# Single edits to a nanobody against a Gemella protein

The target was an immunoglobulin-like domain-containing protein from Gemella.

Target sequence: MERRLERTFYFIIPENATIKVGEDLDLGKDGIIARKAGHSYLDDLIIEGEVDNTKPGTYELVYKVTIDNKEHKRKRLITVVDENV

Starting nanobody, numbered sequentially along the chain: QVQLQESGGGLVQAGGSLRLSCAASGRTISNYDMGWFRQAPGKEREFVAAITAGGGTTKYVDSVKGRFTISRDNSKNTVYLEMNSLKPEDTAVYYCGARFQLTSGNFDEERFDYWGQGTQVTVSS

All structures and outcomes here were computed, not measured in an assay.

## CDR2 and CDR3 near target residues 49–53

Trial 1. With G54S in place, the binder was predicted to engage the target better than the parent sequence did. G54, in CDR2, had only grazed target E50, whereas serine packed against it and formed a hydrogen bond. A hydroxyl is a good donor to a carboxylate, which probably explains the gain, although other contacts also shifted, including a new backbone hydrogen bond from binder T57 to E50. G54S was carried forward.

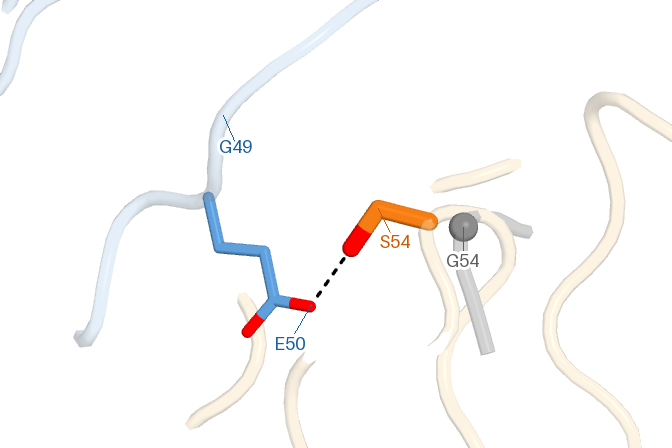
G54S beside target G49 and E50, with the old side chain in gray, the new one in orange and target residues in blue. These views use one predicted model apiece and draw its polar contacts as dashes; a bond that most other predictions lack is treated as absent in the text.

Trial 2. For D108E, in CDR3, predicted binding became much worse. Neither acid made a lasting contact with the target, and the only loss was the backbone hydrogen bond from binder T57 to target E50. The contacts did not explain so large a drop. D108 was kept.

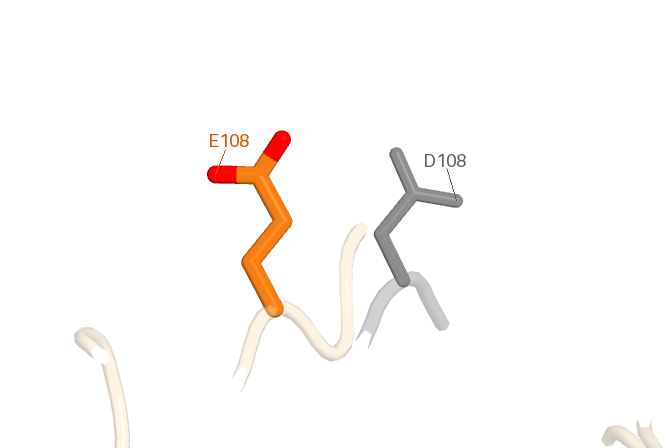
D108E, with no target residue close enough to be drawn.

Trial 3. When G55H was made in CDR2, modelled recognition of the target deteriorated sharply. Histidine packed on target E50, which glycine had hardly reached, but binder G56 and T57 lost their hydrogen bonds to that residue. Despite new contacts elsewhere, the side chain seemed to disturb the loop's hold on the glutamate. G55 was kept.

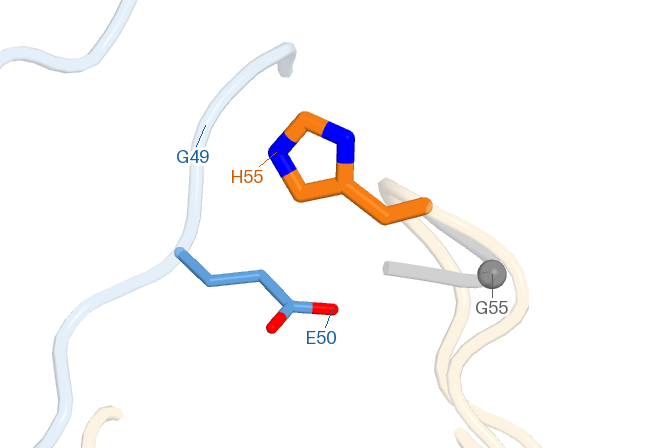
G55H beside target G49 and E50.

Trial 4. With G105L in place, the binder was predicted to outbind the parent sequence. This CDR3 position exchanged a backbone hydrogen bond to target N53 for packing on target D52. Binder T28, N31 and F100 also gained packing on target D43, I47 and L27, respectively, while T103 and S104 gave up some contacts. The added packing, perhaps helped by a less flexible loop, apparently outweighed the losses. G105L joined G54S in the parent sequence.

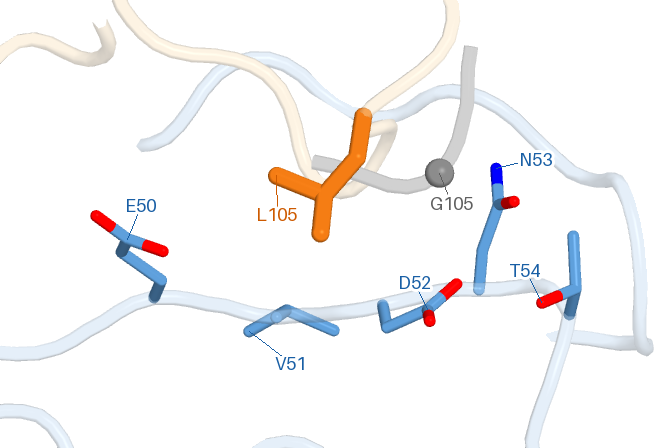
G105L beside target E50, V51, D52, N53 and T54.

## CDR3 along target residues 23–29

Trial 5. R111Y was predicted to be strongly detrimental to binding relative to the parent sequence. Arginine had formed a salt bridge with target D24, and tyrosine offered a neutral hydrogen bond in its place. This suggested that the aspartate needed a positively charged partner. R111 was kept.

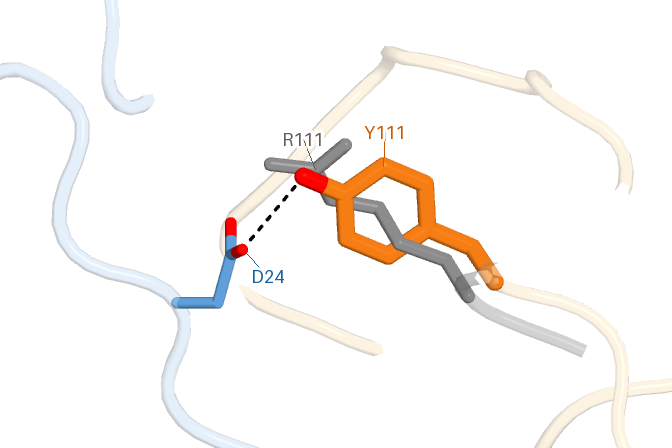
R111Y beside target D24.

Trial 6. With T103F in place, the target was engaged far less well in the model. T103 had packed on target I19, L25 and V51, hydrogen-bonded to the backbone of E23 and L25, and paired its own backbone with those of L25 and N53. The variant could not be placed on the target with confidence, so its contacts were unknown. A ring lacking a hydroxyl was plausibly both too large and unable to satisfy the backbone groups. The edit was dropped.

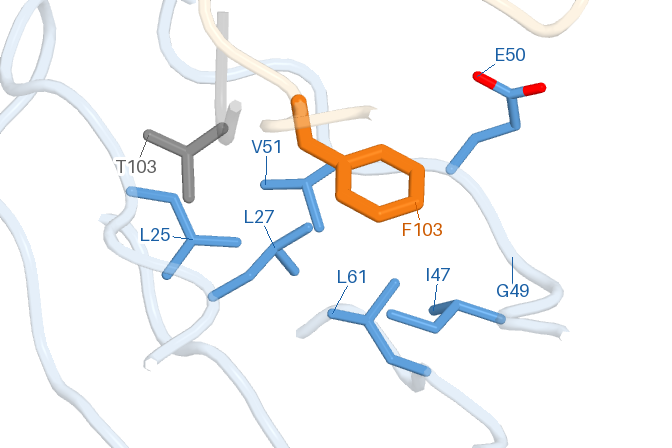
T103F with target L25, L27, I47, G49, E50, V51 and L61.

Trial 7. For T103R, computed binding also became much worse. Again no reliable binding arrangement emerged. Arginine can donate hydrogen bonds, but its length and charge were probably ill suited to the space that threonine filled among target I19, L25 and V51. T103 was kept.

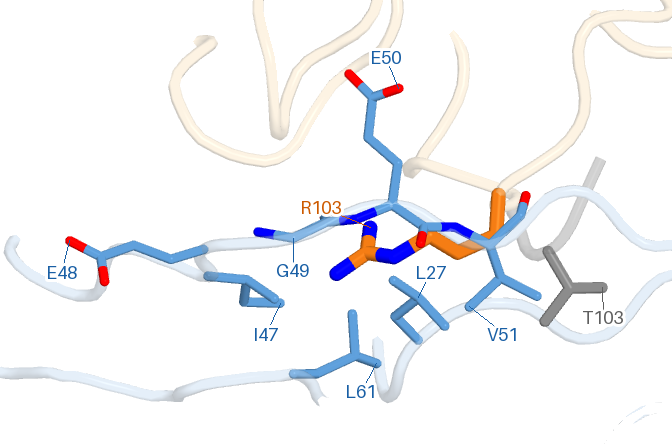
T103R laid onto the earlier design's pose, with target L27, I47, E48, G49, E50, V51 and L61.

Trial 8. When T103Q was made, predicted recognition deteriorated greatly. Glutamine kept the packing and backbone pairing with target L25, reached L27 and hydrogen-bonded to the backbone of V51. However, it lost threonine's packing on I19 and V51, its bonds to the backbone of E23 and L25, and the pairing with N53. Binder R27 also came near target K29, a like charge. Polarity alone evidently could not replace a short, branched side chain with a hydroxyl, and T103 stayed.

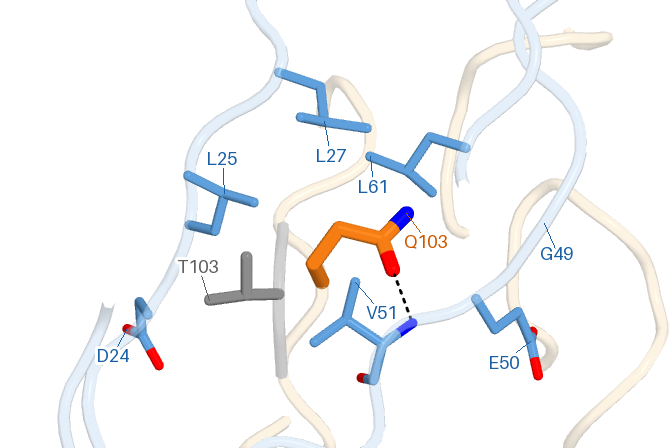
T103Q with target D24, L25, L27, G49, E50, V51 and L61.

Trial 9. With Y114S in place, the binder appeared in the model to roughly match the parent sequence. Y114, at the end of CDR3, had only brushed target K29, and serine made no persistent contact. The ring therefore seemed to contribute little to the interface. The edit was not adopted.

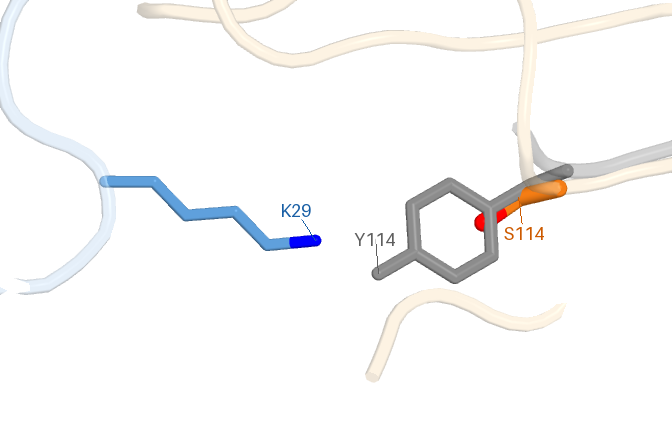
Y114S near target K29.

Trial 10. S104L was expected to be highly detrimental to binding. Serine had rested lightly against target D24, V51 and N53, while leucine packed on E50, V51 and D52 and paired its backbone with V51. Meanwhile, binder T103 lost its packing on target I19, N31 its packing on I47, and Q101 its hydrogen bond to the backbone of G49. The larger side chain may have made its contacts by displacing the binder from better ones. S104 was kept.

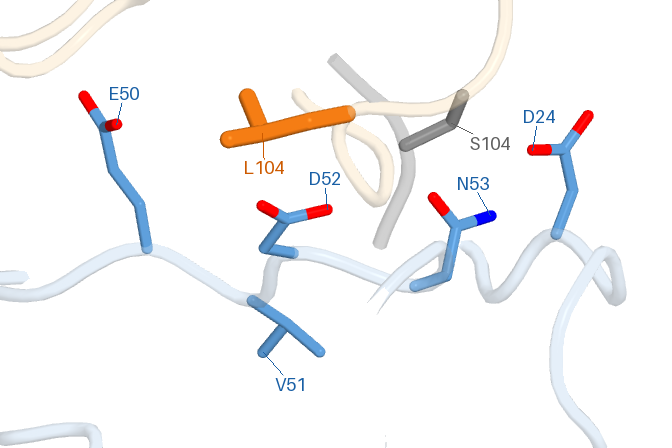
S104L with target D24, E50, V51, D52 and N53.

## The acidic target residues E50 and D24

Trial 11. With S54T in place, the target was predicted to be engaged better than by the parent sequence. Threonine preserved serine's hydrogen bond and packing with target E50, and binder T57 lost its backbone bond to that residue. No new contact explained the gain, though the branched side chain may have held the hydroxyl more steadily. S54T was carried forward alongside G105L.

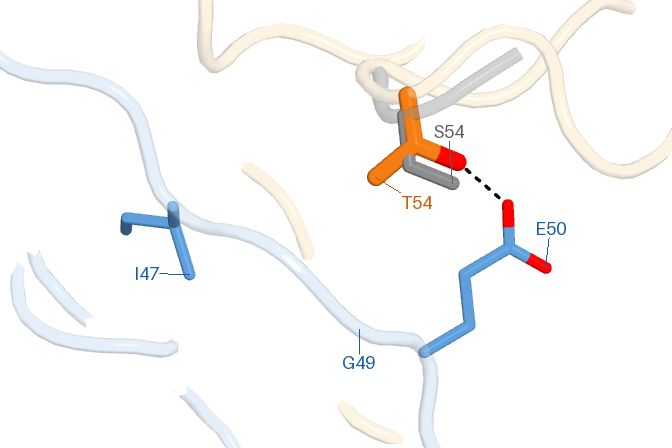
S54T beside target I47, G49 and E50.

Trial 12. For R111K, modelled binding stayed about where it was. Lysine maintained the salt bridge with target D24. Together with the tyrosine result, this suggested that positive charge mattered more here than the particular shape of arginine. The parent sequence retained R111.

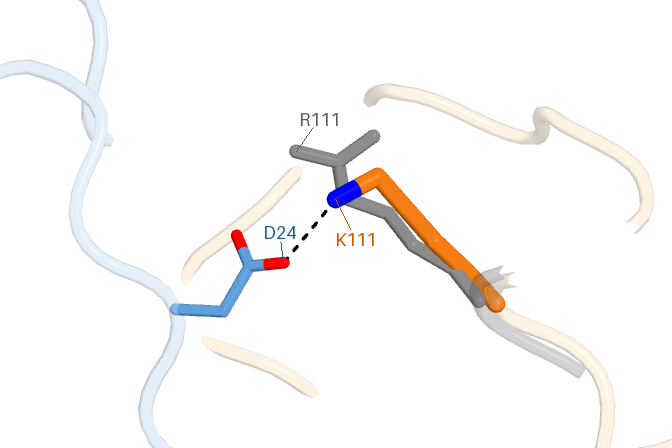
R111K beside target D24.

Trial 13. When G55K was made, computed recognition deteriorated markedly. Lysine packed on target E50, which glycine had merely skimmed, but formed no salt bridge despite the complementary charge. Binder T54 switched its hydrogen bond from E50 to the backbone of target I47, and G56 lost its backbone bond to E50. As with histidine, a side chain here seemed to disrupt its neighbors. The edit was dropped.

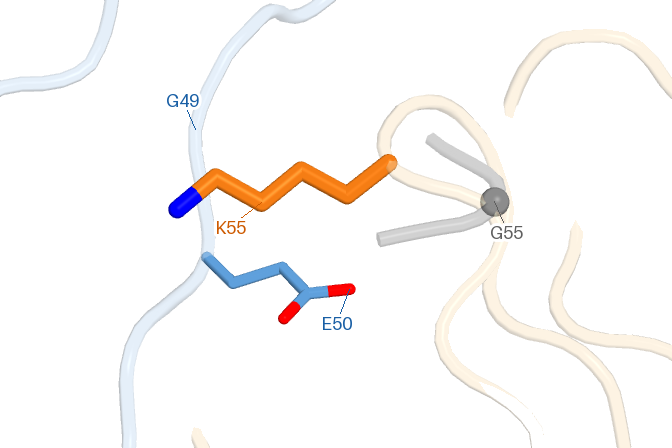
G55K beside target G49 and E50.

Trial 14. With G55H in place, now alongside T54 and L105, the binder was predicted to fall far short of the parent sequence. Histidine again packed on target E50, while binder T52 lost its packing there and T54 and G56 lost their hydrogen bonds to it. New bonds from binder T28 and S104 to target D43 and D24 apparently did not compensate. G55 remained.

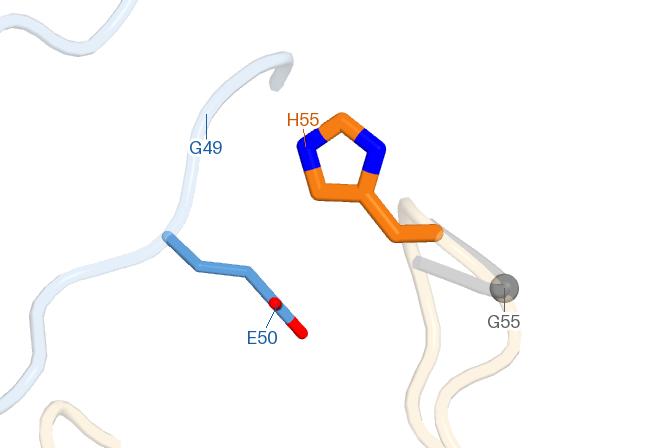
G55H beside target G49 and E50.

## The CDR3 and CDR2 contact surfaces

Trial 15. Q101R, in CDR3, was likely to be very detrimental to binding, according to the prediction. Arginine retained glutamine's packing and backbone pairing with target L27 and its hydrogen bond to the backbone of G49. It added packing and a hydrogen bond at I47, while binder G56 lost its bond to target E50. These changes did not readily explain the large drop, although placing a charge against L27 and I47 may have been costly. Q101 was kept.

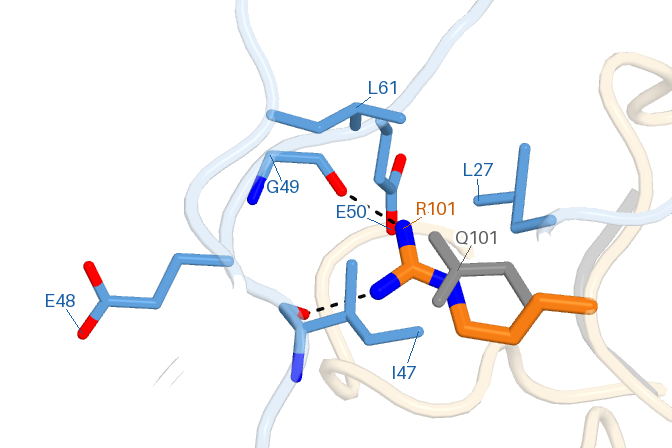
Q101R with target L27, I47, E48, G49, E50 and L61.

Trial 16. With T54A in place, the target was engaged less well in the model than by the parent sequence. Alanine still packed on target E50 but could not form threonine's hydrogen bond. No other contact changed, supporting the inference that the hydroxyl was valuable at this position. T54 was kept.

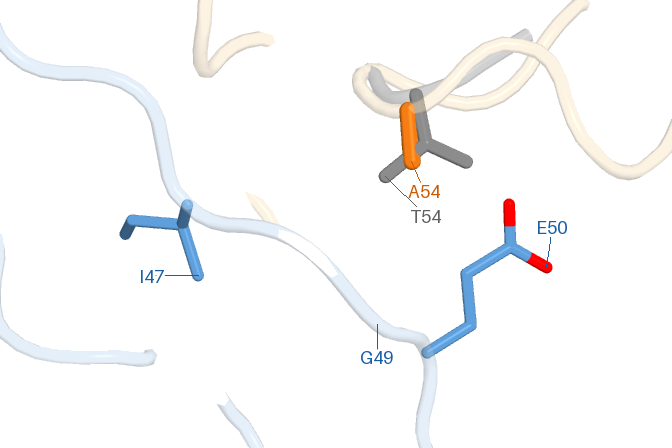
T54A beside target I47, G49 and E50.

Trial 17. For S104I, predicted binding became far worse. Isoleucine packed on target D24 and N53, where serine had made only glancing contact. Binder T103 lost its hydrogen bond to the backbone of target E23, and N31 lost both its hydrogen bond and its packing at I47. As with leucine, hydrophobic bulk beside T103 appeared to unsettle other parts of the interface. S104 stayed.

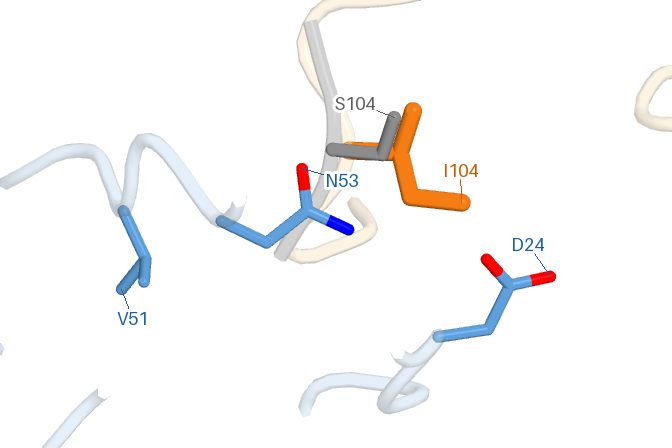
S104I with target D24, V51 and N53.

Trial 18. When G55N was made, modelled recognition deteriorated severely. The variant yielded no trustworthy placement on the target, so no contacts could be compared. Asparagine, histidine and lysine had all fared poorly, suggesting that the loop beside target E50 needed glycine's small size or backbone freedom. The edit was dropped.

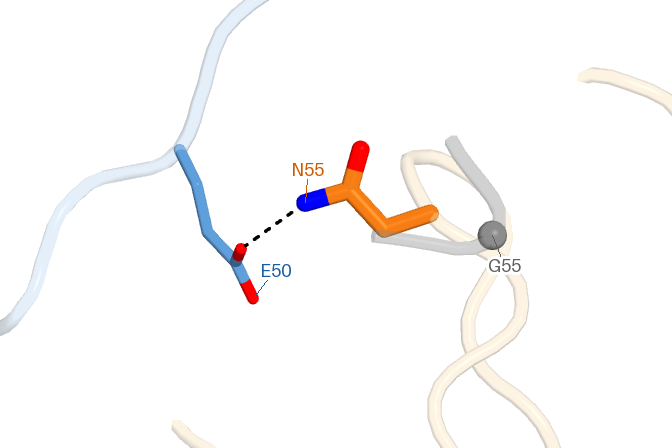
G55N with target E50.

Trial 19. With L102A in place, the binder was predicted to underperform the parent sequence. Leucine had packed on target D26, whereas alanine only skirted target residues D24 to L27. Binder N31 also lost its contacts with target I47, while Q101 gained contacts there. The shorter side chain probably left too little surface against this stretch of the target. L102 was kept.

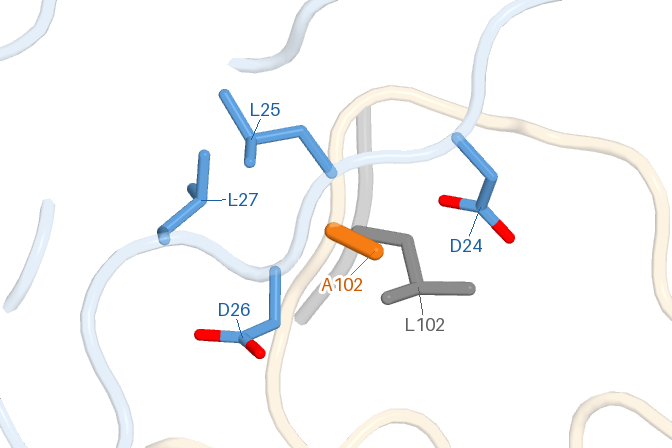
L102A with target D24, L25, D26 and L27.

## What the predictions favor

The best design came from trial 11. It carried G54T and G105L relative to the starting nanobody and was predicted to bind far better, with a confidently modelled interface.

Final sequence: QVQLQESGGGLVQAGGSLRLSCAASGRTISNYDMGWFRQAPGKEREFVAAITATGGTTKYVDSVKGRFTISRDNSKNTVYLEMNSLKPEDTAVYYCGARFQLTSLNFDEERFDYWGQGTQVTVSS

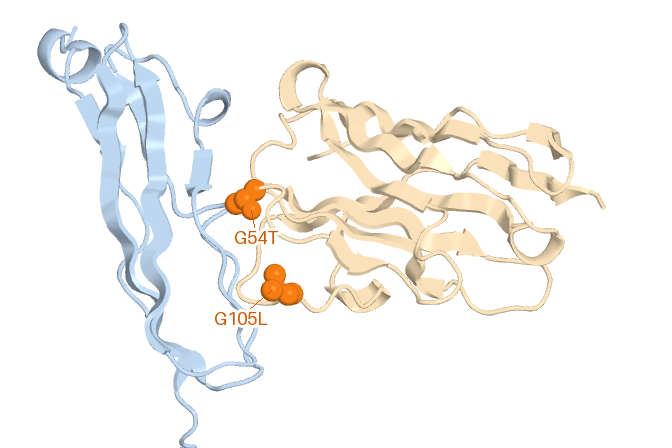
The final complex, with the target in pale blue, the binder in pale orange and the side chains that differ from the start as orange spheres.

In CDR2, the predictions favor surrounding target E50 with hydrogen-bond donors: the hydroxyls of binder T52, T54 and T57 and the backbone of G56. Position 54 did best with threonine, and position 55 with glycine.

In CDR3, they favor T103, which fits against target I19, L25 and V51 while bonding to the nearby backbone. It is best flanked by Q101 on target L27, L102 on D26, a small residue such as serine at 104, and leucine at 105 on D52. Position 111 calls for arginine or lysine opposite target D24. Binder F100 on target L27, G28, K29 and I47, N31 on L45 and I47, and T28 on D43 completed the modelled interface but were not varied.

The predictions argue against replacing G55, enlarging T103, adding hydrophobic bulk at 104, shortening L102, removing the charge at 111 or placing arginine at 101. They also disfavor D108E, although that position made no steady contact with the target. Extra contacts at an edited position were often accompanied by losses at its neighbors, so an edit is best judged across the whole interface.